Substitutions in a helical minibinder against a Bacillota DUF3846 domain-containing protein

Target sequence: MREKEIRVLEVKPHEYPKEFMLENSLEAMQEAVGGLIDIIDLEEDTCILLNDEGKLMGLEGNRRFYDDIIVGNFYICGSDEEGNLTSLTDEQMEKYKQIFMK

Starting binder sequence (85 residues): MKKFSREEEREILIRQLIDLIFKLIRFIIELIEFLEWFKEEMKRAEGESEEDRKEMRRLGRRRIFMMISKIDYTIKQIIQILSQL

This is the structural model for those sequences.
Amino acid sequence: MREKEIRVLEVKPHEYPKEFMLENSLEAMQEAVGGLIDIIDLEEDTCILLNDEGKLMGLEGNRRFYDDIIVGNFYICGSDEEGNLTSLTDEQMEKYKQIFMK
Amino acid sequence: MKKFSREEEREILIRQLIDLIFKLIRFIIELIEFLEWFKEEMKRAEGESEEDRKEMRRLGRRRIFMMISKIDYTIKQIIQILSQL
Repeated sequence: MREKEIRVLEVKPHEYPKEFMLENSLEAMQEAVGGLIDIIDLEEDTCILLNDEGKLMGLEGNRRFYDDIIVGNFYICGSDEEGNLTSLTDEQMEKYKQIFMK
Repeated sequence: MKKFSREEEREILIRQLIDLIFKLIRFIIELIEFLEWFKEEMKRAEGESEEDRKEMRRLGRRRIFMMISKIDYTIKQIIQILSQL
């Protein structure tokens, strides 16, 4: 069923990625990114939670993603078949920590 | 640091409010247009595999959630501006 809190990877500018407990609510997600949320699929069962207006707001550059740059705080989350955000597994957590270690 | 008169602060808030109202209207229109497109797209996909239709439903639910979240956040911003007038 839906978890009340999910275990995700928090990636802030100039900081090592770290484990973060995110309340599974619209308000908490808006607070975490500091505005309008956007969710981009990453792999079949993972996604990125970020600020939809980050560049317009002038948020600090964070990490490169394909041919673009993600600005502001962003969060790697799990995703189920219904599109709900879920906790990362321990394997996923470690994988994405390595990817965003820079 | 810049100081604004009360009248200047009120004018800034009113401009912000107007911008937010247009943004809210645009988000609502976008949601309605997406719902209509999604309904037709699911009809057209009746001949596709169950797995493909399931993925289309997942993506559609995700998009609807994000659009509702944009509307919710914009309304909260409008309420906050109104409390300062």

The target site comprised a helix bearing Leu26, Met29 and Gln30, a stretch from Gly35 to Ile39, and acidic residues including Asp41, Asp52, Glu53, Glu81 and Glu82. The binder engaged it mainly through helix 2, with Lys23 and Phe27 contributing from helix 1. All structures and effects on binding described here were computed predictions, not measurements. Each round modified the current lead, initially the starting design.

In round 1, Ile25→Pro in helix 1 was predicted to be inconsequential for binding and was not retained. Neither residue steadily touched the target. Proline can distort a helix, perhaps explaining why nearby Lys23 and Phe27 lost contact with target Glu53 and Leu36. Binder Lys70 also stopped packing against target Asp52.

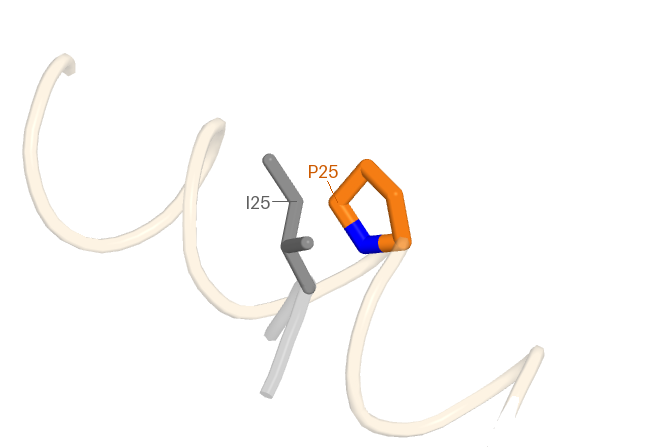
Ile25→Pro, with the old side chain gray and the new one orange; target residues, blue in other close-ups, are too distant to appear. Only one of the repeated predictions is pictured each time, with dashes for its possible hydrogen bonds; the text goes by what most predictions agree on, which may be fewer bonds.

Round 2 combined Lys23→Arg, Arg58→Lys and Tyr73→Leu, giving a variant expected to bind far less tightly than the current lead. It could not be placed reliably on the target. The original residues had bridged to target Glu53, bridged to Asp41, and packed against Gln30, Gly35 and Leu36, respectively. Charge was conserved, so side-chain shape may have mattered.

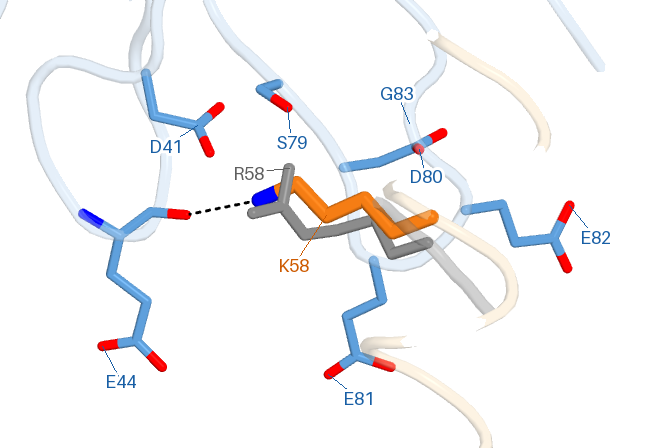
Arg58→Lys beside target Asp41, Glu44 and Ser79 to Gly83.

In round 3, Lys23→Arg, Ser69→Asp and Lys76→Tyr rendered the binder far less potent in the prediction, leaving its position uncertain. In helix 2, Ser69 had nestled against target Leu26 and Ile37, and Lys76 had hydrogen-bonded to Gln30. Burying aspartate beside hydrophobic residues was a plausible cost, though not separable from the other substitutions.

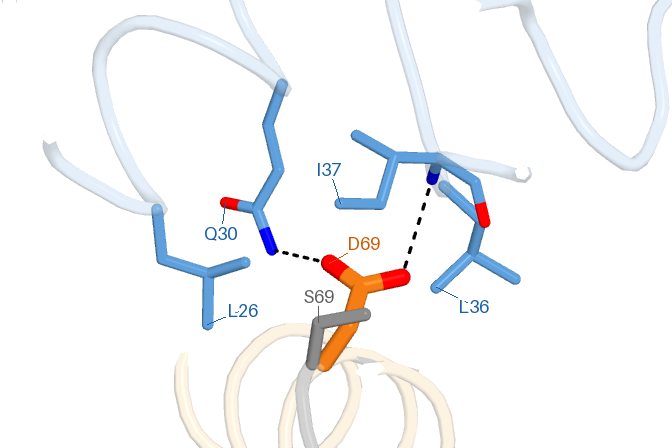
Ser69→Asp beside target Leu26, Gln30, Leu36 and Ile37.

Round 4 introduced Ile21→Thr in helix 1, which appeared inconsequential for predicted binding and was not kept. Neither side chain made a lasting target contact, so the added polarity presumably went unnoticed at the interface.

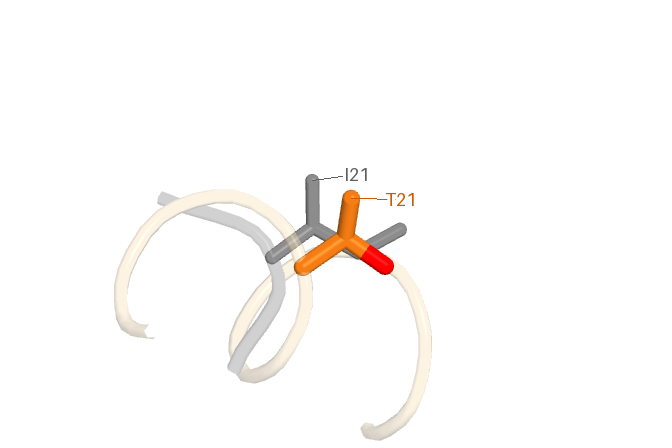
Ile21→Thr, with no target residue close enough to draw.

The round 5 variant, carrying Leu59→Lys, Lys70→Val and Tyr73→Lys in helix 2, was predicted to bind far less tightly. No dependable binding arrangement emerged. Leu59 had only grazed target Asp41, but Lys70 had formed a salt bridge with Asp52 and, like Tyr73, leaned on Leu36. Removing both that charge and the aromatic ring may have undermined this patch.

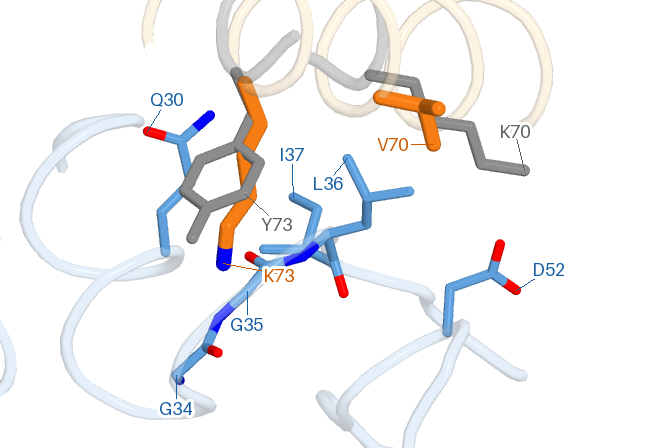
Tyr73→Lys and Lys70→Val, overlaid on the earlier pose, near target Gln30, Gly34 to Ile37 and Asp52.

In round 6, Arg61→Gln, Lys70→Asn and Lys76→Leu made the binder far less potent by prediction, again without a trustworthy pose. The replaced helix 2 residues had formed salt bridges with target Glu82 and Asp52 and a hydrogen bond with Gln30, respectively. Shedding so much positive charge against an acidic surface may have been costly. The starting design remained the current lead.

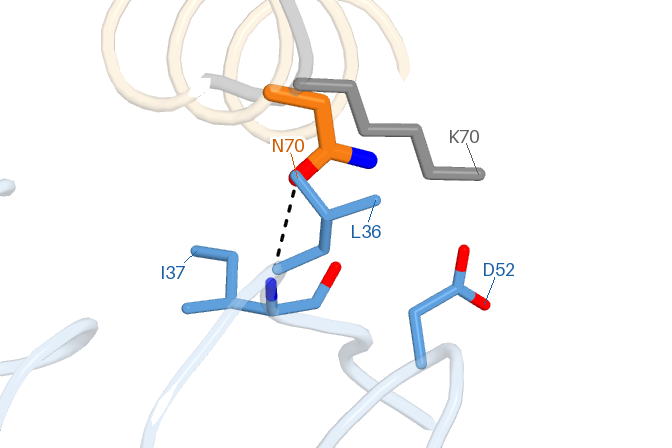
Lys70→Asn beside target Leu36, Ile37 and Asp52.

In round 7, Met66→Val in helix 2 was predicted to favor binding, and the variant became the current lead. Methionine had rested on target Asp38 and Ile39, whereas valine touched only Ile39, and binder Phe65 lost contact with Ile37. The contacts did not explain the gain, although a compact, less flexible hydrophobic group might have settled more readily against Ile39.

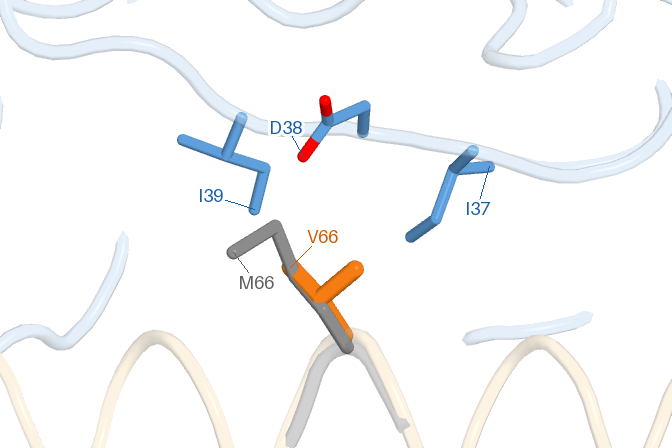
Met66→Val beside target Ile37, Asp38 and Ile39.

Round 8 combined Lys54→Arg, Arg58→Lys and Lys70→Arg in helix 2; this variant was expected to bind less tightly and was set aside. Position 54 lost its salt bridge with target Glu81, and position 58 traded its Asp41 bridge for a hydrogen bond to the Glu44 backbone. Arg70 still bridged to Asp52, while binder Phe65 left target Leu26. Lysine and arginine differ in reach and hydrogen-bonding geometry, and apparently were not freely interchangeable here.

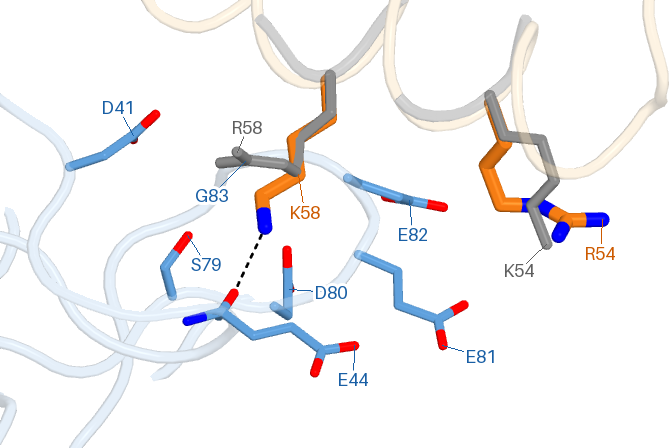
Arg58→Lys and Lys54→Arg near target Asp41, Glu44 and Ser79 to Gly83.

In round 9, Lys23→Leu, Phe27→His and Asp72→Asn rendered the binder far less potent in the model. The helix 1 substitutions removed the salt bridge with target Glu53 and the packing on Leu36. In helix 2, Asn72 still touched target Leu26 but no longer hydrogen-bonded to Gln30. Binder Phe65 and Lys70 also lost packing, suggesting a broadly loosened interface.

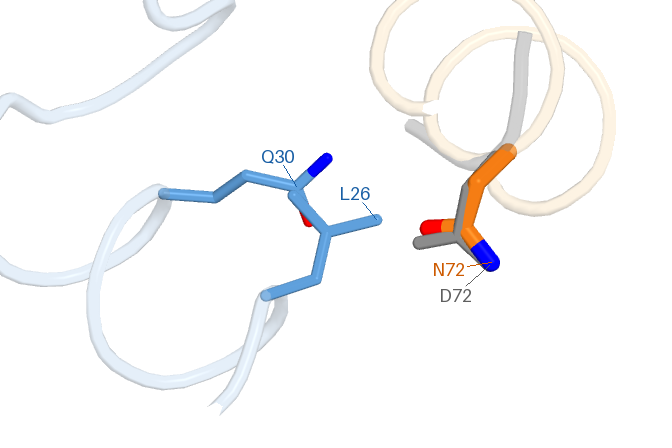
Asp72→Asn beside target Leu26 and Gln30.

In round 10, Ser69→Gln alone appeared strongly unfavorable to predicted binding. Glutamine hydrogen-bonded to target Gln30 and the Ile37 backbone and added packing on Leu36, while binder Arg63 gained a salt bridge with Asp38. However, binder Phe65 lost target Leu26 and Met29, and binder Asp72 lost Leu26. The longer side chain probably propped the helices apart, sacrificing hydrophobic packing for polar contacts.

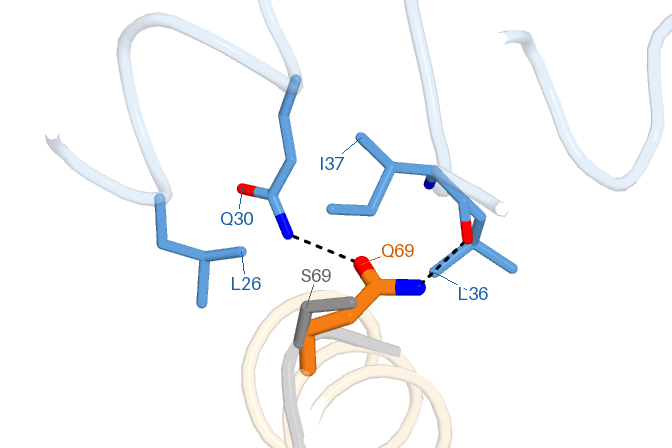
Ser69→Gln beside target Leu26, Gln30, Leu36 and Ile37.

The round 11 variant, with Arg58→Gln, Val66→Ala and Lys70→Glu, was predicted to bind far less tightly than the current lead. Its placement was unresolved. The substitutions removed the charges paired with target Asp41 and Asp52 and shortened the side chain on Ile39. Glu70 might also have been repelled by Asp52.

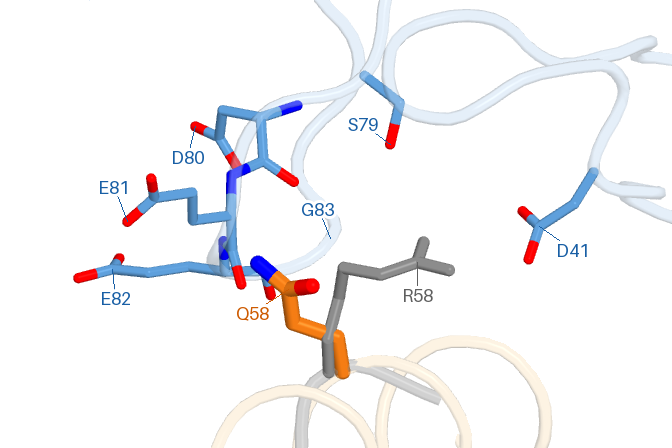
Arg58→Gln, overlaid on the earlier pose, near target Asp41 and Ser79 to Gly83.

In round 12, Phe34→Ala, Ser69→Gly and Gln80→Lys made the binder more potent by prediction, and all were carried forward. Positions 34 (helix 1) and 80 (helix 2) had no persistent target contacts before or after. Gly69 gave up serine's packing on target Leu26 and Ile37 but kept the backbone hydrogen bond to Gln30. Relief of crowding would fit round 10, although glycine was not tested alone.

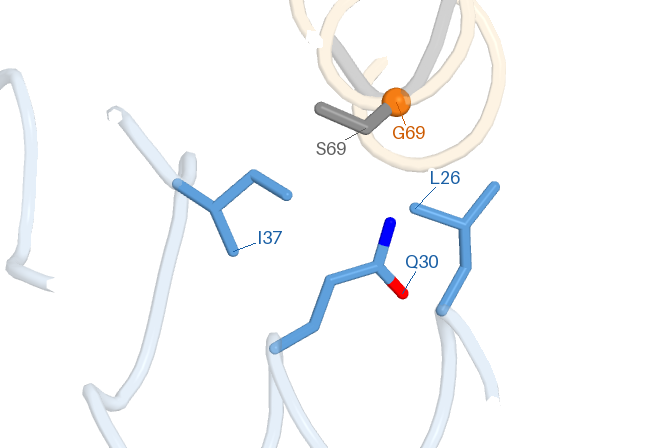
Ser69→Gly beside target Leu26, Gln30 and Ile37.

In round 13, Lys3→Gly, Arg61→Gly and Arg62→Leu were together predicted to favor binding, producing a new current lead. Loop position 3 remained out of contact. In helix 2, Gly61 relinquished hydrogen bonds to target Glu82 and Asn84. Leu62 gave up arginine's Asp41 salt bridge and hydrogen bonds, instead packing against Ile39, Ser79 and Gly83. Binder Arg58 gained hydrogen bonds to the target backbone at Glu43 and Glu44. Leucine may have suited this partly nonpolar spot while the smaller residues freed Arg58, but individual contributions were unknown.

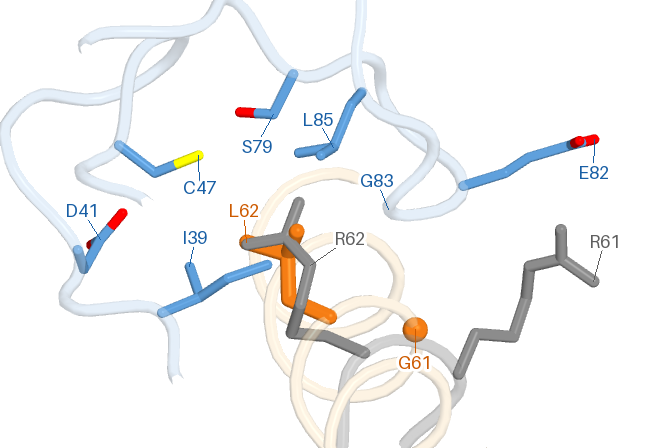
Arg62→Leu and Arg61→Gly near target Ile39, Asp41, Ser79, Glu82, Gly83 and Leu85.

Round 14 introduced Lys54→Tyr, Arg57→His and Arg58→His in helix 2, and the variant was expected to bind far less tightly. Tyr54 touched target Glu81 without a salt bridge, while His57 stayed against Glu82 and hydrogen-bonded to the Glu81 backbone. His58 remained near target Ser79 to Glu81 but lost Asp41, Glu43 and Glu44. Largely uncharged rings seemed poor replacements for long cations in this acidic region.

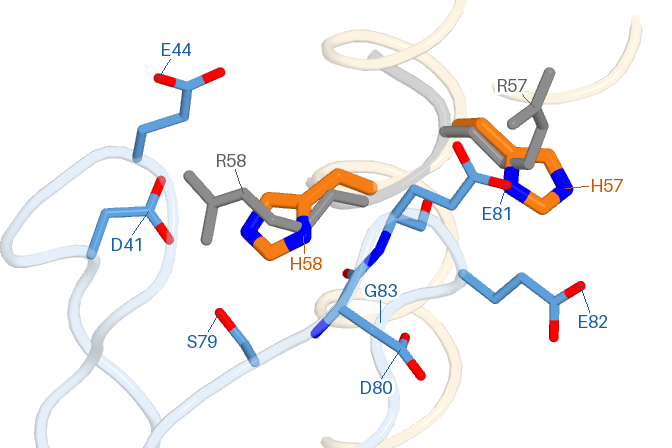
Arg58→His and Arg57→His near target Asp41, Glu44 and Ser79 to Gly83.

In round 15, Leu20→Asn, Glu55→Arg and Gly69→Ala left the binder neither more nor less potent in the model and were not adopted. Position 20 in helix 1 stayed clear of the target. Arg55 removed a like-charge approach to target Asp41, and Ala69 kept the Gln30 backbone bond while touching Ile37. Binder Arg58 exchanged its Glu43 and Glu44 contacts for a salt bridge with target Asp45. A methyl group thus seemed tolerable at position 69.

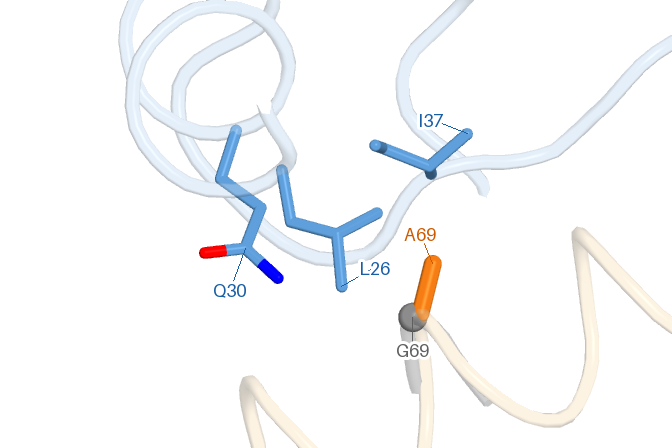
Gly69→Ala beside target Leu26, Gln30 and Ile37.

In round 16, Phe27→Leu, Lys54→Pro and Val66→Ser appeared unfavorable to predicted binding and were discarded. Leu27 no longer reached target Leu36, and Pro54 touched Glu81 without pairing charges. Ser66 contacted only Ile39, whereas valine in this lead also touched Asp38. Binder Lys70 switched from target Asp52 to Asp38. Reduced hydrophobic contact, the lost charge or proline's helical strain could each have contributed.

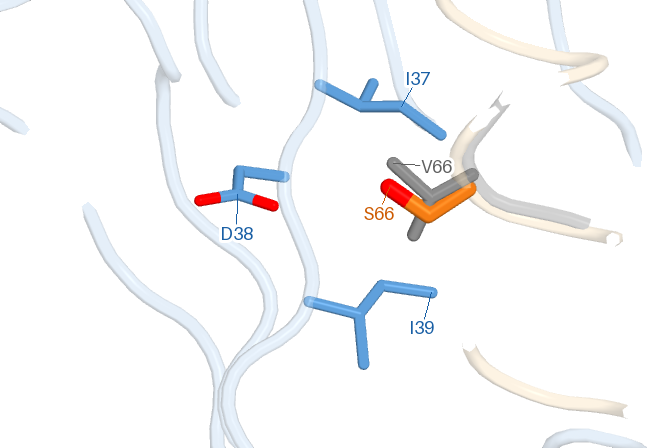
Val66→Ser beside target Ile37, Asp38 and Ile39.

The round 17 variant, bearing Arg57→Lys, Val66→Arg and Gly69→Ile, was predicted to bind far less tightly and was not retained. Lys57 only brushed target Glu82, which arginine had packed against. Arg66 bridged to Asp38, and Ile69 contacted Leu26, Ile37 and Ile39. Yet binder positions 69, 72 and 76 all lost their hydrogen bonds to target Gln30, and Phe65 lost Met29. As in round 10, bulk at position 69 probably displaced neighboring contacts.

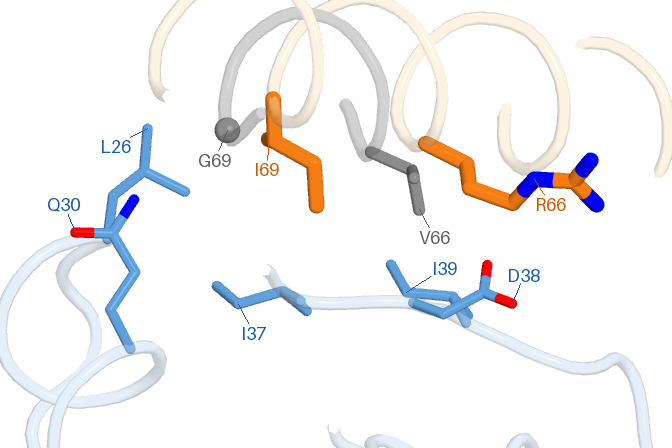
Gly69→Ile and Val66→Arg near target Leu26, Gln30, Ile37, Asp38 and Ile39.

The best design overall came from round 13 and carried Lys3→Gly, Phe34→Ala, Arg61→Gly, Arg62→Leu, Met66→Val, Ser69→Gly and Gln80→Lys. It had a confidently modelled interface and was predicted to bind far better than the starting design.

Final binder sequence: MKGFSREEEREILIRQLIDLIFKLIRFIIELIEALEWFKEEMKRAEGESEEDRKEMRRLGGLRIFVMIGKIDYTIKQIIKILSQL

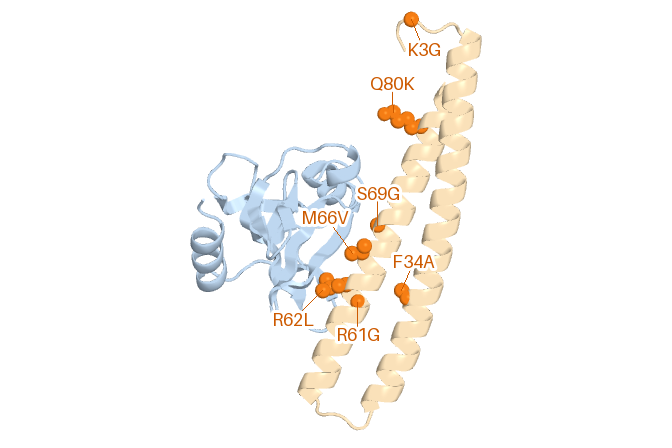
The final complex, with the target pale blue, the binder pale orange and side chains differing from the start as orange spheres.

The predictions favored a hydrophobic center on binder helix 2: Leu62 and a compact Val66 against target Ile39, and Phe65 against Leu26, Met29, Ile37, Ile39 and Leu85. Position 69 was best kept small, as glycine or alanine, with its backbone joining binder Asp72 and Lys76 in hydrogen bonding to target Gln30. Aromatic Phe27 and Tyr73 covered target Leu36. Around this center, the predictions favored cations, with binder Lys23, Lys54, Arg58 and Lys70 paired with target Glu53, Glu81, Asp41 and Asp52, respectively, although the arginines at 61 and 62 were dispensable. Most of these preferences were inferred from combined substitutions, and Phe65 was never varied. The changes to avoid, by prediction, were bulk at position 69, loss of the aromatic contacts, and replacement of those paired cations, even with the same charge.